The target is a putative bacterial pterin-4-alpha-carbinolamine dehydratase.

Target sequence: MQKLNLTQIKKDLNDLPGWDFTNESIHKDLSFDSYLDGIAFVSQLAIKAEEHNHHPDLTVGWCKVGVTFTTHDAGGVTANDIIMAKEVEQILNE

Starting minibinder sequence: DNNDEEEAERTLRRIYDIAERYGITVEQDPDDENTFTIRLNPSDGSKDEQRRALIYILLLIGYYVYLRNKNGDRRFRIRFAQ

Structure prediction before any mutation:
């Protein structure tokens, strides 16, 4: 999977509110109404990541989850990272 | 303090016991005790059972970090691996 250039990333992120590009990664901070909702979100994302064979790095705090995607083999953001950000948004809209 | 240390150790053992049962690998980072790498391995059980076990593991990780960092940063980091 090829590394996306900045123009492509900006275009893709226009449709993904709250996702930022930094440090060759895309990232979003999520807030939840309860601690358990955040944990349930992480568990749902884990299953989707396994299905796509493309996995996040996560920071979990009180009712908050930080989600980061990058493609290490490409040294940056690829289409797989964008696909996974869209999966995050689908989970959040369920 | 000794009770918290013993409870944290018991909690970590429970995490590993549950993970092994449900095809999940959990590794604590040797340099950052608040960072865990998790891998979901192929398993004879259902994916739904594995996900429910993961929820429980994540709650236990949170409890472990609380016991180790009562007056400090209680966040934890998860790195999912293939």
């Amino acid at each position: 999977m090829q590394k996306l250039n900045l123009t492509q990333i900006k275009k893709d992120l226009n449709d993904l509110p709250g996702w930022d590009f930094t440090n060759e990664s895309i990232h979003k901070d999520l807030s939840f109404d309860s601690y358990l909702d955040g944990i349930a979100f992480v568990s749902q994302l884990a299953i989707k990541a396994e299905e796509h064979n493309h996995h996040p790095d996560l920071t979990v705090g009180w009712c908050k989850v930080g989600v980061t995607f990058t493609t290490h083999d490409a040294g940056g953001v690829t289409a797989n990272d964008i696909i996974m950000a869209k999966e995050v948004e689908q989970i959040l809209n369920e | 303090d000794n009770n918290d240390e013993e409870e944290a150790e018991r909690t970590l053992r429970r995490i590993y016991d549950i993970a092994e049962r449900y095809g999940i690998t959990v590794e604590q980072d040797p340099d950052d005790e608040n960072t865990f790498t998790i891998r979901l391995n192929p398993s004879d059980g259902s994916k739904d059972e594995q996900r429910r076990a993961l929820i429980y593991i994540l709650l236990l990780i949170g409890y472990y970090v609380y016991l180790r960092n009562k007056n400090g940063d209680r966040r934890f980091r998860i790195r999912f691996a293939q």

All structures and effects on binding described here are computed predictions, not laboratory measurements.

## Step 1: Glu20→Asp

The Glu20→Asp variant has about the same predicted affinity as the starting design. Position 20 lies in the binder's first helix, where neither acidic side chain makes steady contact with the target. The starting design remains the parent sequence, meaning the best so far, on which the next change is made.

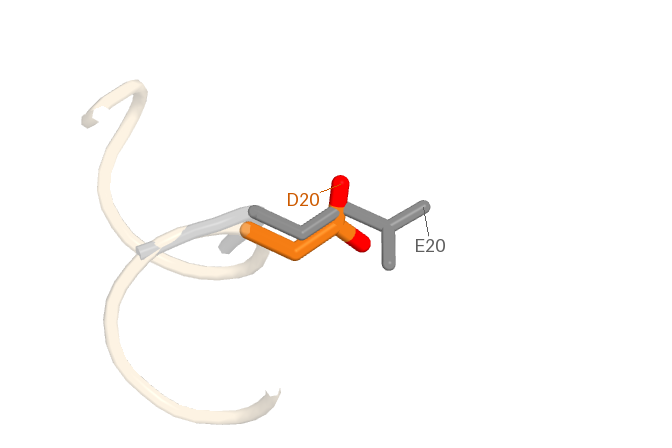
Glu20→Asp, with the old side chain in gray and the new in orange; target residues, blue in close-ups, are too distant to appear here. These views use one predicted model apiece and draw its polar contacts as dashes; the text goes by what most predictions agree on, which may be fewer bonds.

## Step 2: Leu58→Ile

Leu58→Ile, in the second helix, likely makes a far poorer binder than the parent sequence. Leucine rests against target Ile39 and Val42, whereas isoleucine only grazes Val42. Binder Leu40, Arg51 and Ile78 also lose contacts. The two side chains are equal in size, so shape is the probable cause: isoleucine branches closer to the backbone.

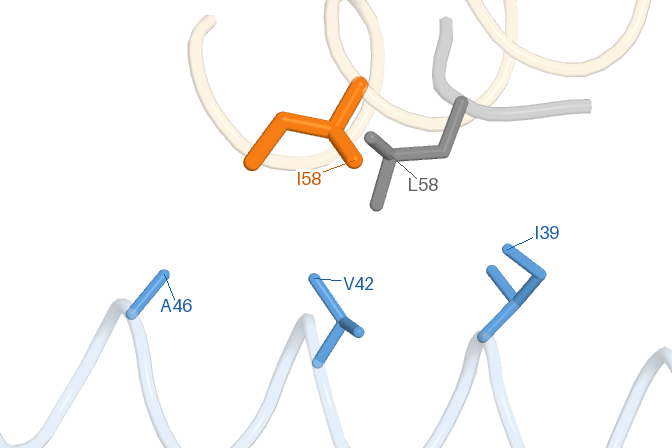
Leu58→Ile beside target Ile39, Val42 and Ala46.

## Step 3: Arg75→Ser

According to the prediction, the Arg75→Ser variant binds the target better than the parent sequence. In this binder loop, arginine lies against target Thr59, Val60 and Gly61, which serine only brushes. Meanwhile, binder Ile55 gains contact with target Ile39. A smaller residue beside the target strand may let the rest of the binder settle more comfortably. Ser75 is carried forward.

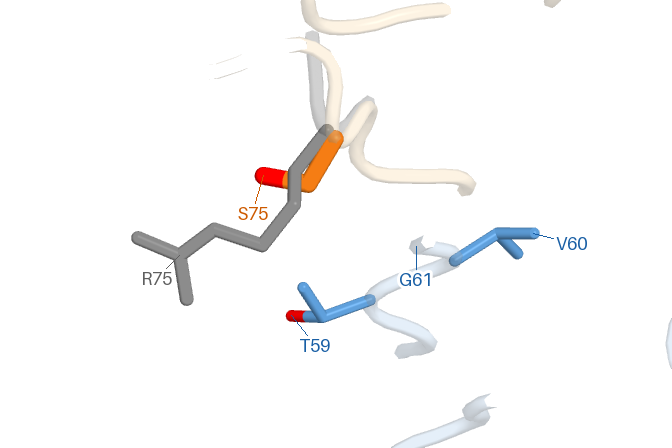
Arg75→Ser next to target Thr59, Val60 and Gly61.

## Step 4: Phe76→Met

The Phe76→Met change sharply reduces predicted affinity for the target. Phe76, in the binder's third strand, packs against target Val60 and shares a backbone hydrogen bond with it. With methionine, no reliable binding arrangement emerges. Methionine could form the same backbone bond, which suggests that the rigid aromatic ring helps hold the strand in place.

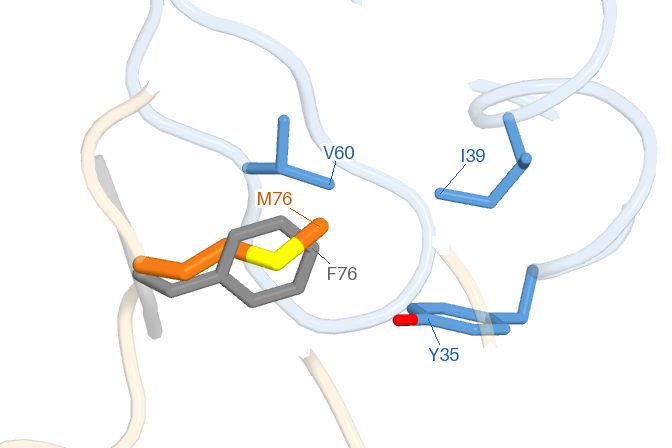
Phe76→Met with target Tyr35, Ile39 and Val60.

## Step 5: Leu58→Met

The Leu58→Met variant's modelled grip on the target is much looser than before. Methionine still reaches target Ile39 and Val42, but along the same binder helix, Arg51 loses target Gln44 and Ile55 loses target Ala40. Together with the isoleucine result, this suggests that hydrophobicity is not enough, and that leucine's shape helps seat the helix.

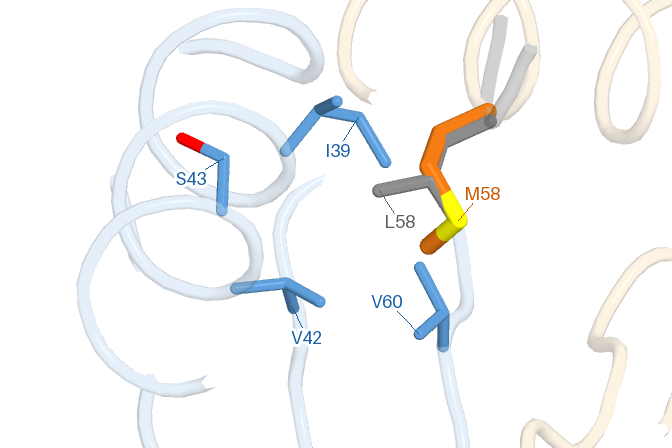
Leu58→Met among target Ile39, Val42, Ser43 and Val60.

## Step 6: Ser75→Gly

Applied to this binder, Ser75→Gly is predicted to be strongly detrimental to binding. Glycine keeps faint contact with target Val60 and Gly61 but not Thr59, and binder Arg51 loses target Gln44. Smaller is therefore not always better in this loop. Serine may avoid arginine's bulk without introducing glycine's backbone flexibility.

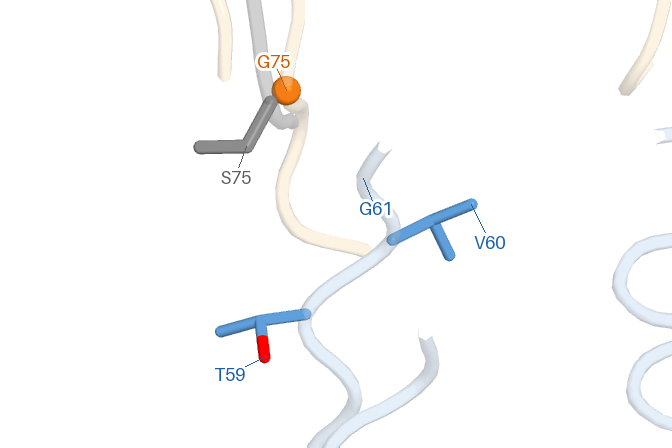
Ser75→Gly alongside target Thr59, Val60 and Gly61.

## Step 7: Arg79→Gln

The Arg79→Gln variant comes out roughly level in predicted affinity. Arginine, in the third strand, skims target Pro56 and Asp57, and glutamine skims only Asp57. Binder Arg77 gains a salt bridge to that aspartate, with no evident net benefit. The parent sequence keeps Arg79.

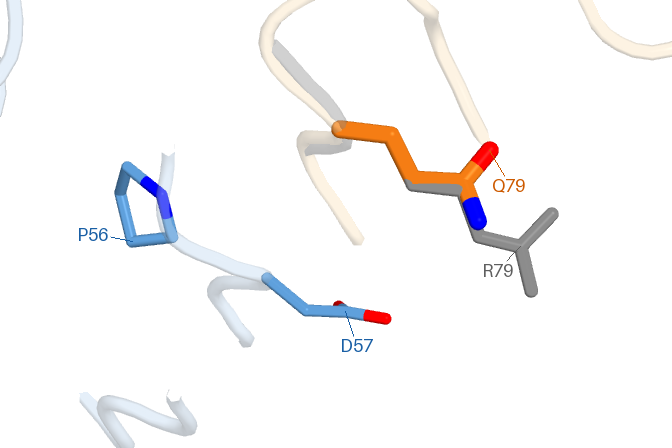
Arg79→Gln near target Pro56 and Asp57.

## Step 8: Arg77→Pro

With Arg77→Pro, the design is expected to be a much poorer binder than the parent sequence. Arginine only lightly touches target Leu58 and Thr59, yet the proline variant cannot be placed on the target with confidence. Proline lacks an amide hydrogen and restricts the backbone, so it probably distorts the strand between binder Phe76 and Ile78, both of which hydrogen-bond to the target's backbone.

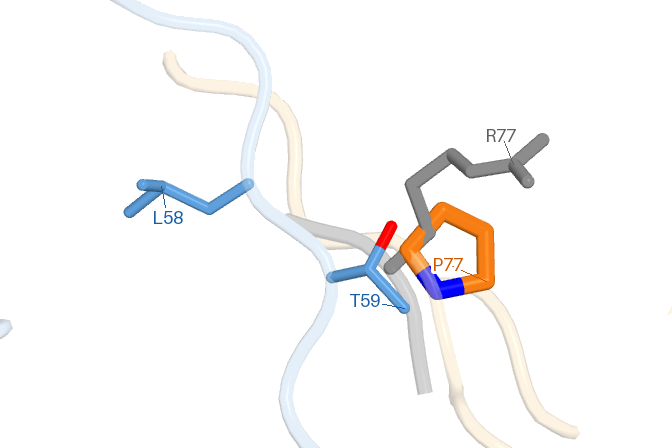
Arg77→Pro opposite target Leu58 and Thr59.

## Step 9: Gln82→Leu

The prediction has the Gln82→Leu variant binding far worse than the parent sequence. Either side chain at the binder's C-terminus rests on target His55. The losses lie elsewhere, as binder Arg51 parts from target Ser43 and Gln44, and binder Ile55 from target Ile39. The local contacts do not explain this effect.

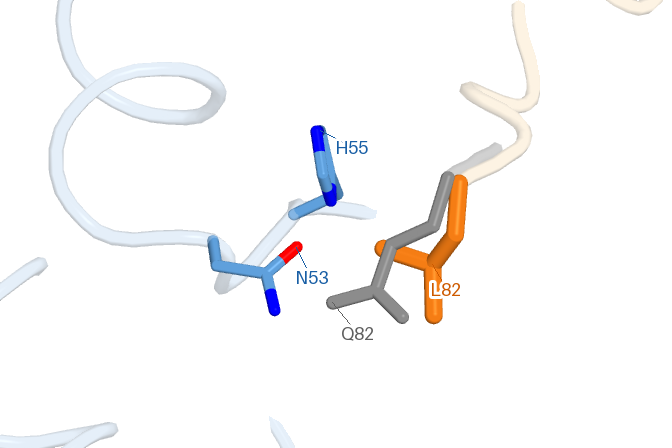
Gln82→Leu with target Asn53 and His55.

## Step 10: Leu40→Lys/Leu54→Val/Phe80→Leu

The combined change Leu40→Lys/Leu54→Val/Phe80→Leu greatly reduces computed affinity. In the second strand, Leu40 lies against target Ala46 and Glu50, while lysine scarcely reaches Glu50. In the second helix, Leu54 meets target Ser43, while valine has no steady partner. In the third strand, Phe80 nestles among target Val42, Ala46, His55, Pro56 and Leu58; its replacement keeps only the last and adds a backbone hydrogen bond to it.

The binder shifts, gaining contacts with target Tyr35 and Gly61 while its own Arg51 and Ile55 lose packing. Removing the ring is a plausible cause, but the three changes cannot be separated.

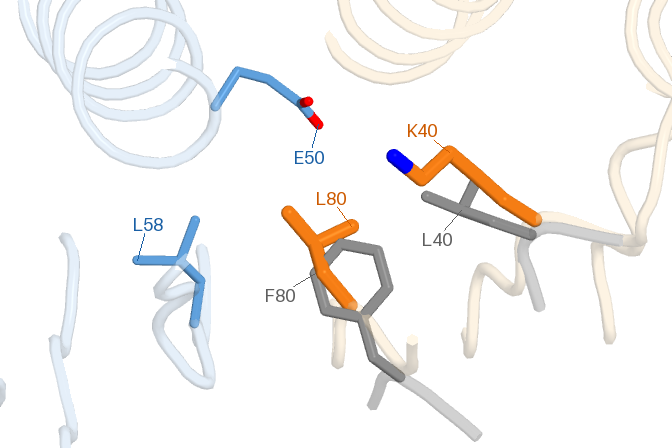
Phe80→Leu and Leu40→Lys with target Glu50 and Leu58, the old binder laid onto the new pose.

## Step 11: Ile55→Gln

The Ile55→Gln variant's predicted hold on the target is tighter than before. Isoleucine, in the second helix, contacts target Ile39, Ala40 and Ser43. Glutamine keeps only Ala40, but binder Arg51 gains a hydrogen bond to target Ser43. A neutral polar side chain may suit the surroundings of that hydroxyl better than a branched hydrocarbon does. Gln55 joins Ser75 in the parent sequence.

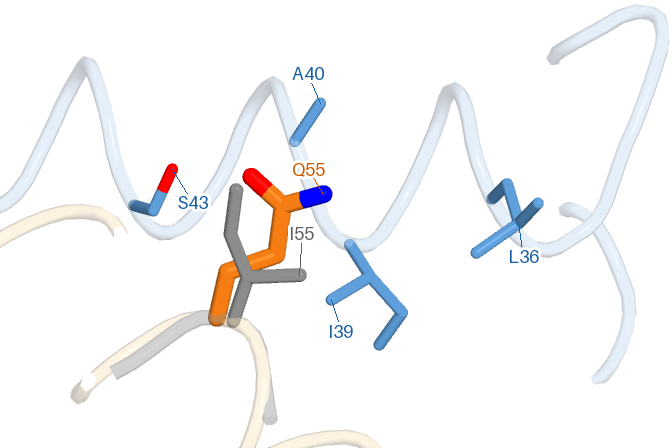
Ile55→Gln facing target Leu36, Ile39, Ala40 and Ser43.

## Step 12: Arg51→Gly/Leu54→Arg/Gln55→Arg

In this binder, Arg51→Gly/Leu54→Arg/Gln55→Arg is predicted to harm binding severely. In the parent sequence, Arg51 hydrogen-bonds to target Ser43 and lies along Gln44 and Ile47, while binder Leu54 and Gln55 meet target Ser43 and Ala40, respectively. The variant yields no dependable complex. Glycine may weaken the helix, and two adjacent arginines may crowd an uncharged surface, though no single change can be blamed.

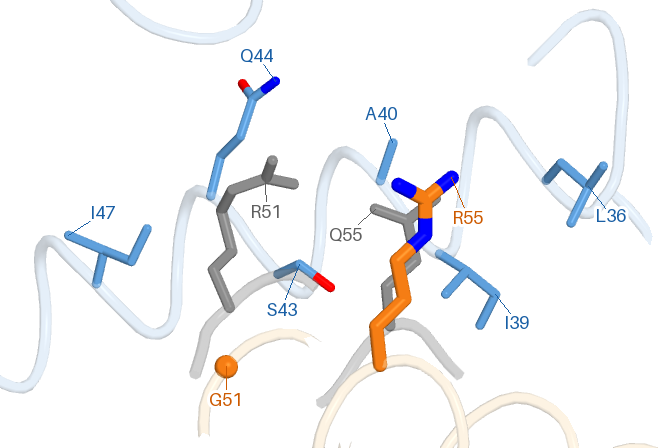
Gln55→Arg and Arg51→Gly with target residues including Ala40, Ser43, Gln44 and Ile47.

## Step 13: Arg79→Gln

Arg79→Gln, now made alongside Gln55, again leaves predicted affinity about level. Both side chains only graze target Asp57, and the salt bridge from binder Arg77 to that residue reappears. Exposed salt bridges often add little because water competes for the charges, which may apply here. The change is not kept.

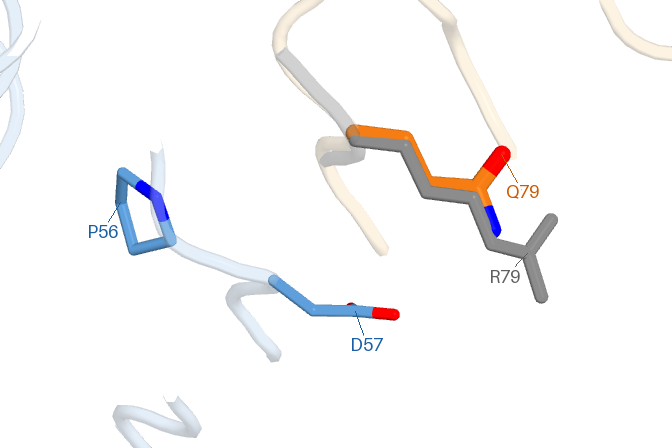
Arg79→Gln beside target Pro56 and Asp57.

## Step 14: Tyr22→Phe

Tyr22→Phe gives a binder expected to be on par with the parent sequence. Neither ring makes lasting contact with the target from this site in the first helix, so removing the hydroxyl takes nothing from the interface. Tyr22 stays.

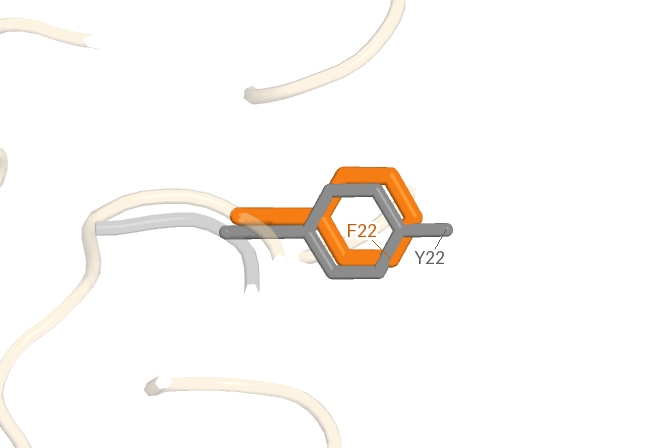
Tyr22→Phe, with no target residue near enough to draw.

## Step 15: Leu40→Phe/Arg51→Asn/Leu59→Ile

According to the prediction, the Leu40→Phe/Arg51→Asn/Leu59→Ile variant binds about as well as the parent sequence. Phe40 keeps target Ala46 and adds Glu50. Asn51 hydrogen-bonds to the backbone of target Ser43 and retains Ile47, but gives up Gln44. In the second helix, Leu59 covers target Tyr35, Leu36 and Ile39, whereas isoleucine holds only Leu36. Binder Gln55 also trades target Ala40 for Ser43. Gains and losses may cancel, or each may be small. None of these changes is retained.

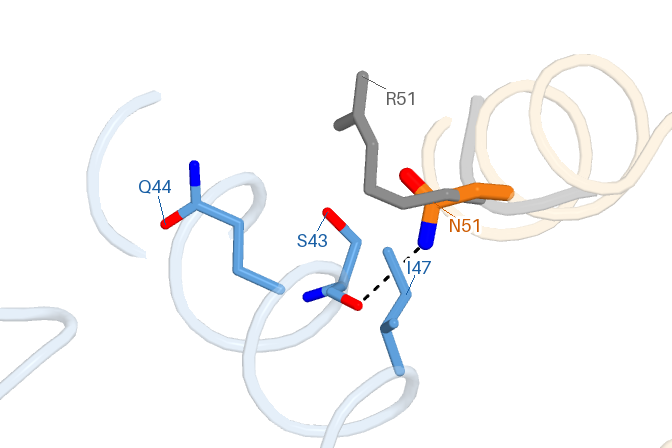
Arg51→Asn with target Ser43, Gln44 and Ile47.

## Step 16: Glu5→Asp/Thr11→Ala/Lys47→Val

The Glu5→Asp/Thr11→Ala/Lys47→Val combination enhances predicted affinity for the target. Positions 5 and 11, in the first helix, have no steady target contact before or after. In the second helix, Lys47 merely brushes target Ile47 and Glu51, whereas valine packs against that isoleucine. This hydrophobic contact is the most direct explanation, although valine is not tested alone. All three changes enter the parent sequence.

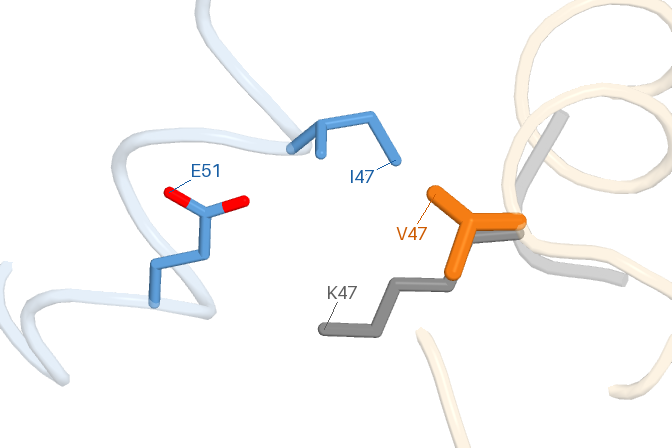
Lys47→Val next to target Ile47 and Glu51.

## Step 17: Arg10→Glu

The Arg10→Glu variant's modelled grip is neither appreciably tighter nor looser than before. The change reverses a charge in the first helix, but neither side chain steadily engages the target, which probably accounts for the tolerance. The parent sequence keeps Arg10.

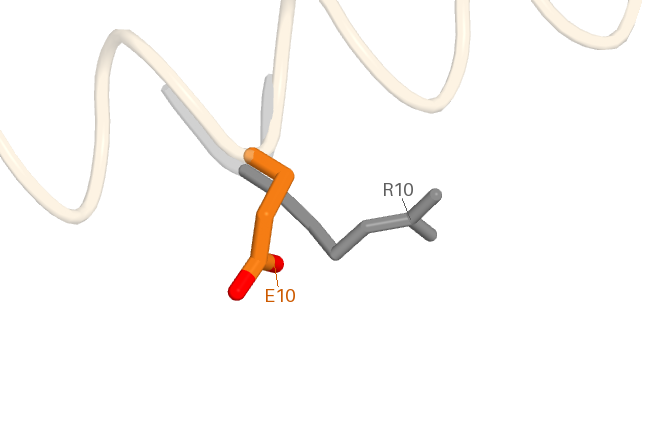
Arg10→Glu, with no target residue close enough to be shown.

## The resulting design

The best design is the one from step 16, which differs from the start by Glu5→Asp/Thr11→Ala/Lys47→Val/Ile55→Gln/Arg75→Ser. It is predicted to bind far better than the starting design, and its interface is modelled with confidence.

Final sequence: DNNDDEEAERALRRIYDIAERYGITVEQDPDDENTFTIRLNPSDGSVDEQRRALQYILLLIGYYVYLRNKNGDRSFRIRFAQ

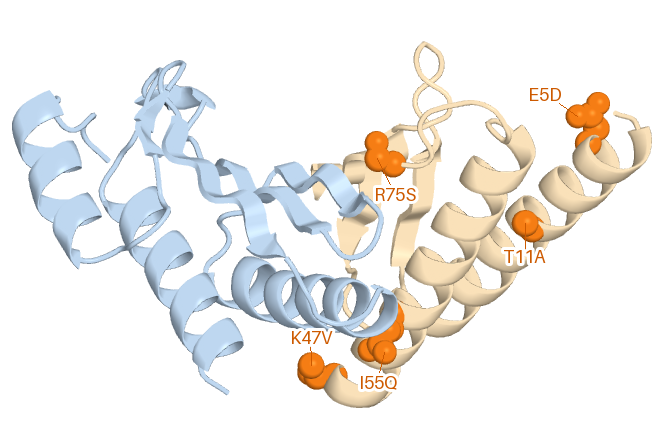
The whole final complex, with the target in pale blue, the binder in pale orange and the side chains that differ from the start as orange spheres.

## What this target wants from a binder

The predictions favor a binder that pairs a strand with the target's strand and lays a helix along its helix. On the binder's strand, Phe76 and Ile78 provide backbone hydrogen bonds and hydrophobic packing to target Val60 and Leu58, respectively, while binder Phe80 reaches both target elements. Aromatic rings appear preferred at 76 and, less certainly, at 80. At either end of this strand, the favored residues are polar and uncharged, Ser75 and Gln82.

On the binder's helix, Leu58 fits target Ile39 and Val42, and Leu59 covers target Tyr35, Leu36 and Ile39. Around target Ser43, the predictions favor hydrogen-bonding partners beside binder Leu54. In the final model, binder Arg51 and Gln55 both bond to that serine, and Gln55 also rests on target Ile39 and Ala40. Binder Leu40 and Val47 extend the hydrophobic contact to target Ala46 and Ile47, though neither is tested alone.

The binder changes to avoid are proline within the pairing strand, glycine or a return to arginine at 75, methionine at 76, leucine at 82, and even the conservative isoleucine or methionine at 58. The combinations that replace Leu54 together with Phe80 or Arg51 also fare badly. Single changes at 10, 20, 22 and 79, which touch the target little or not at all, leave predicted binding about where it is.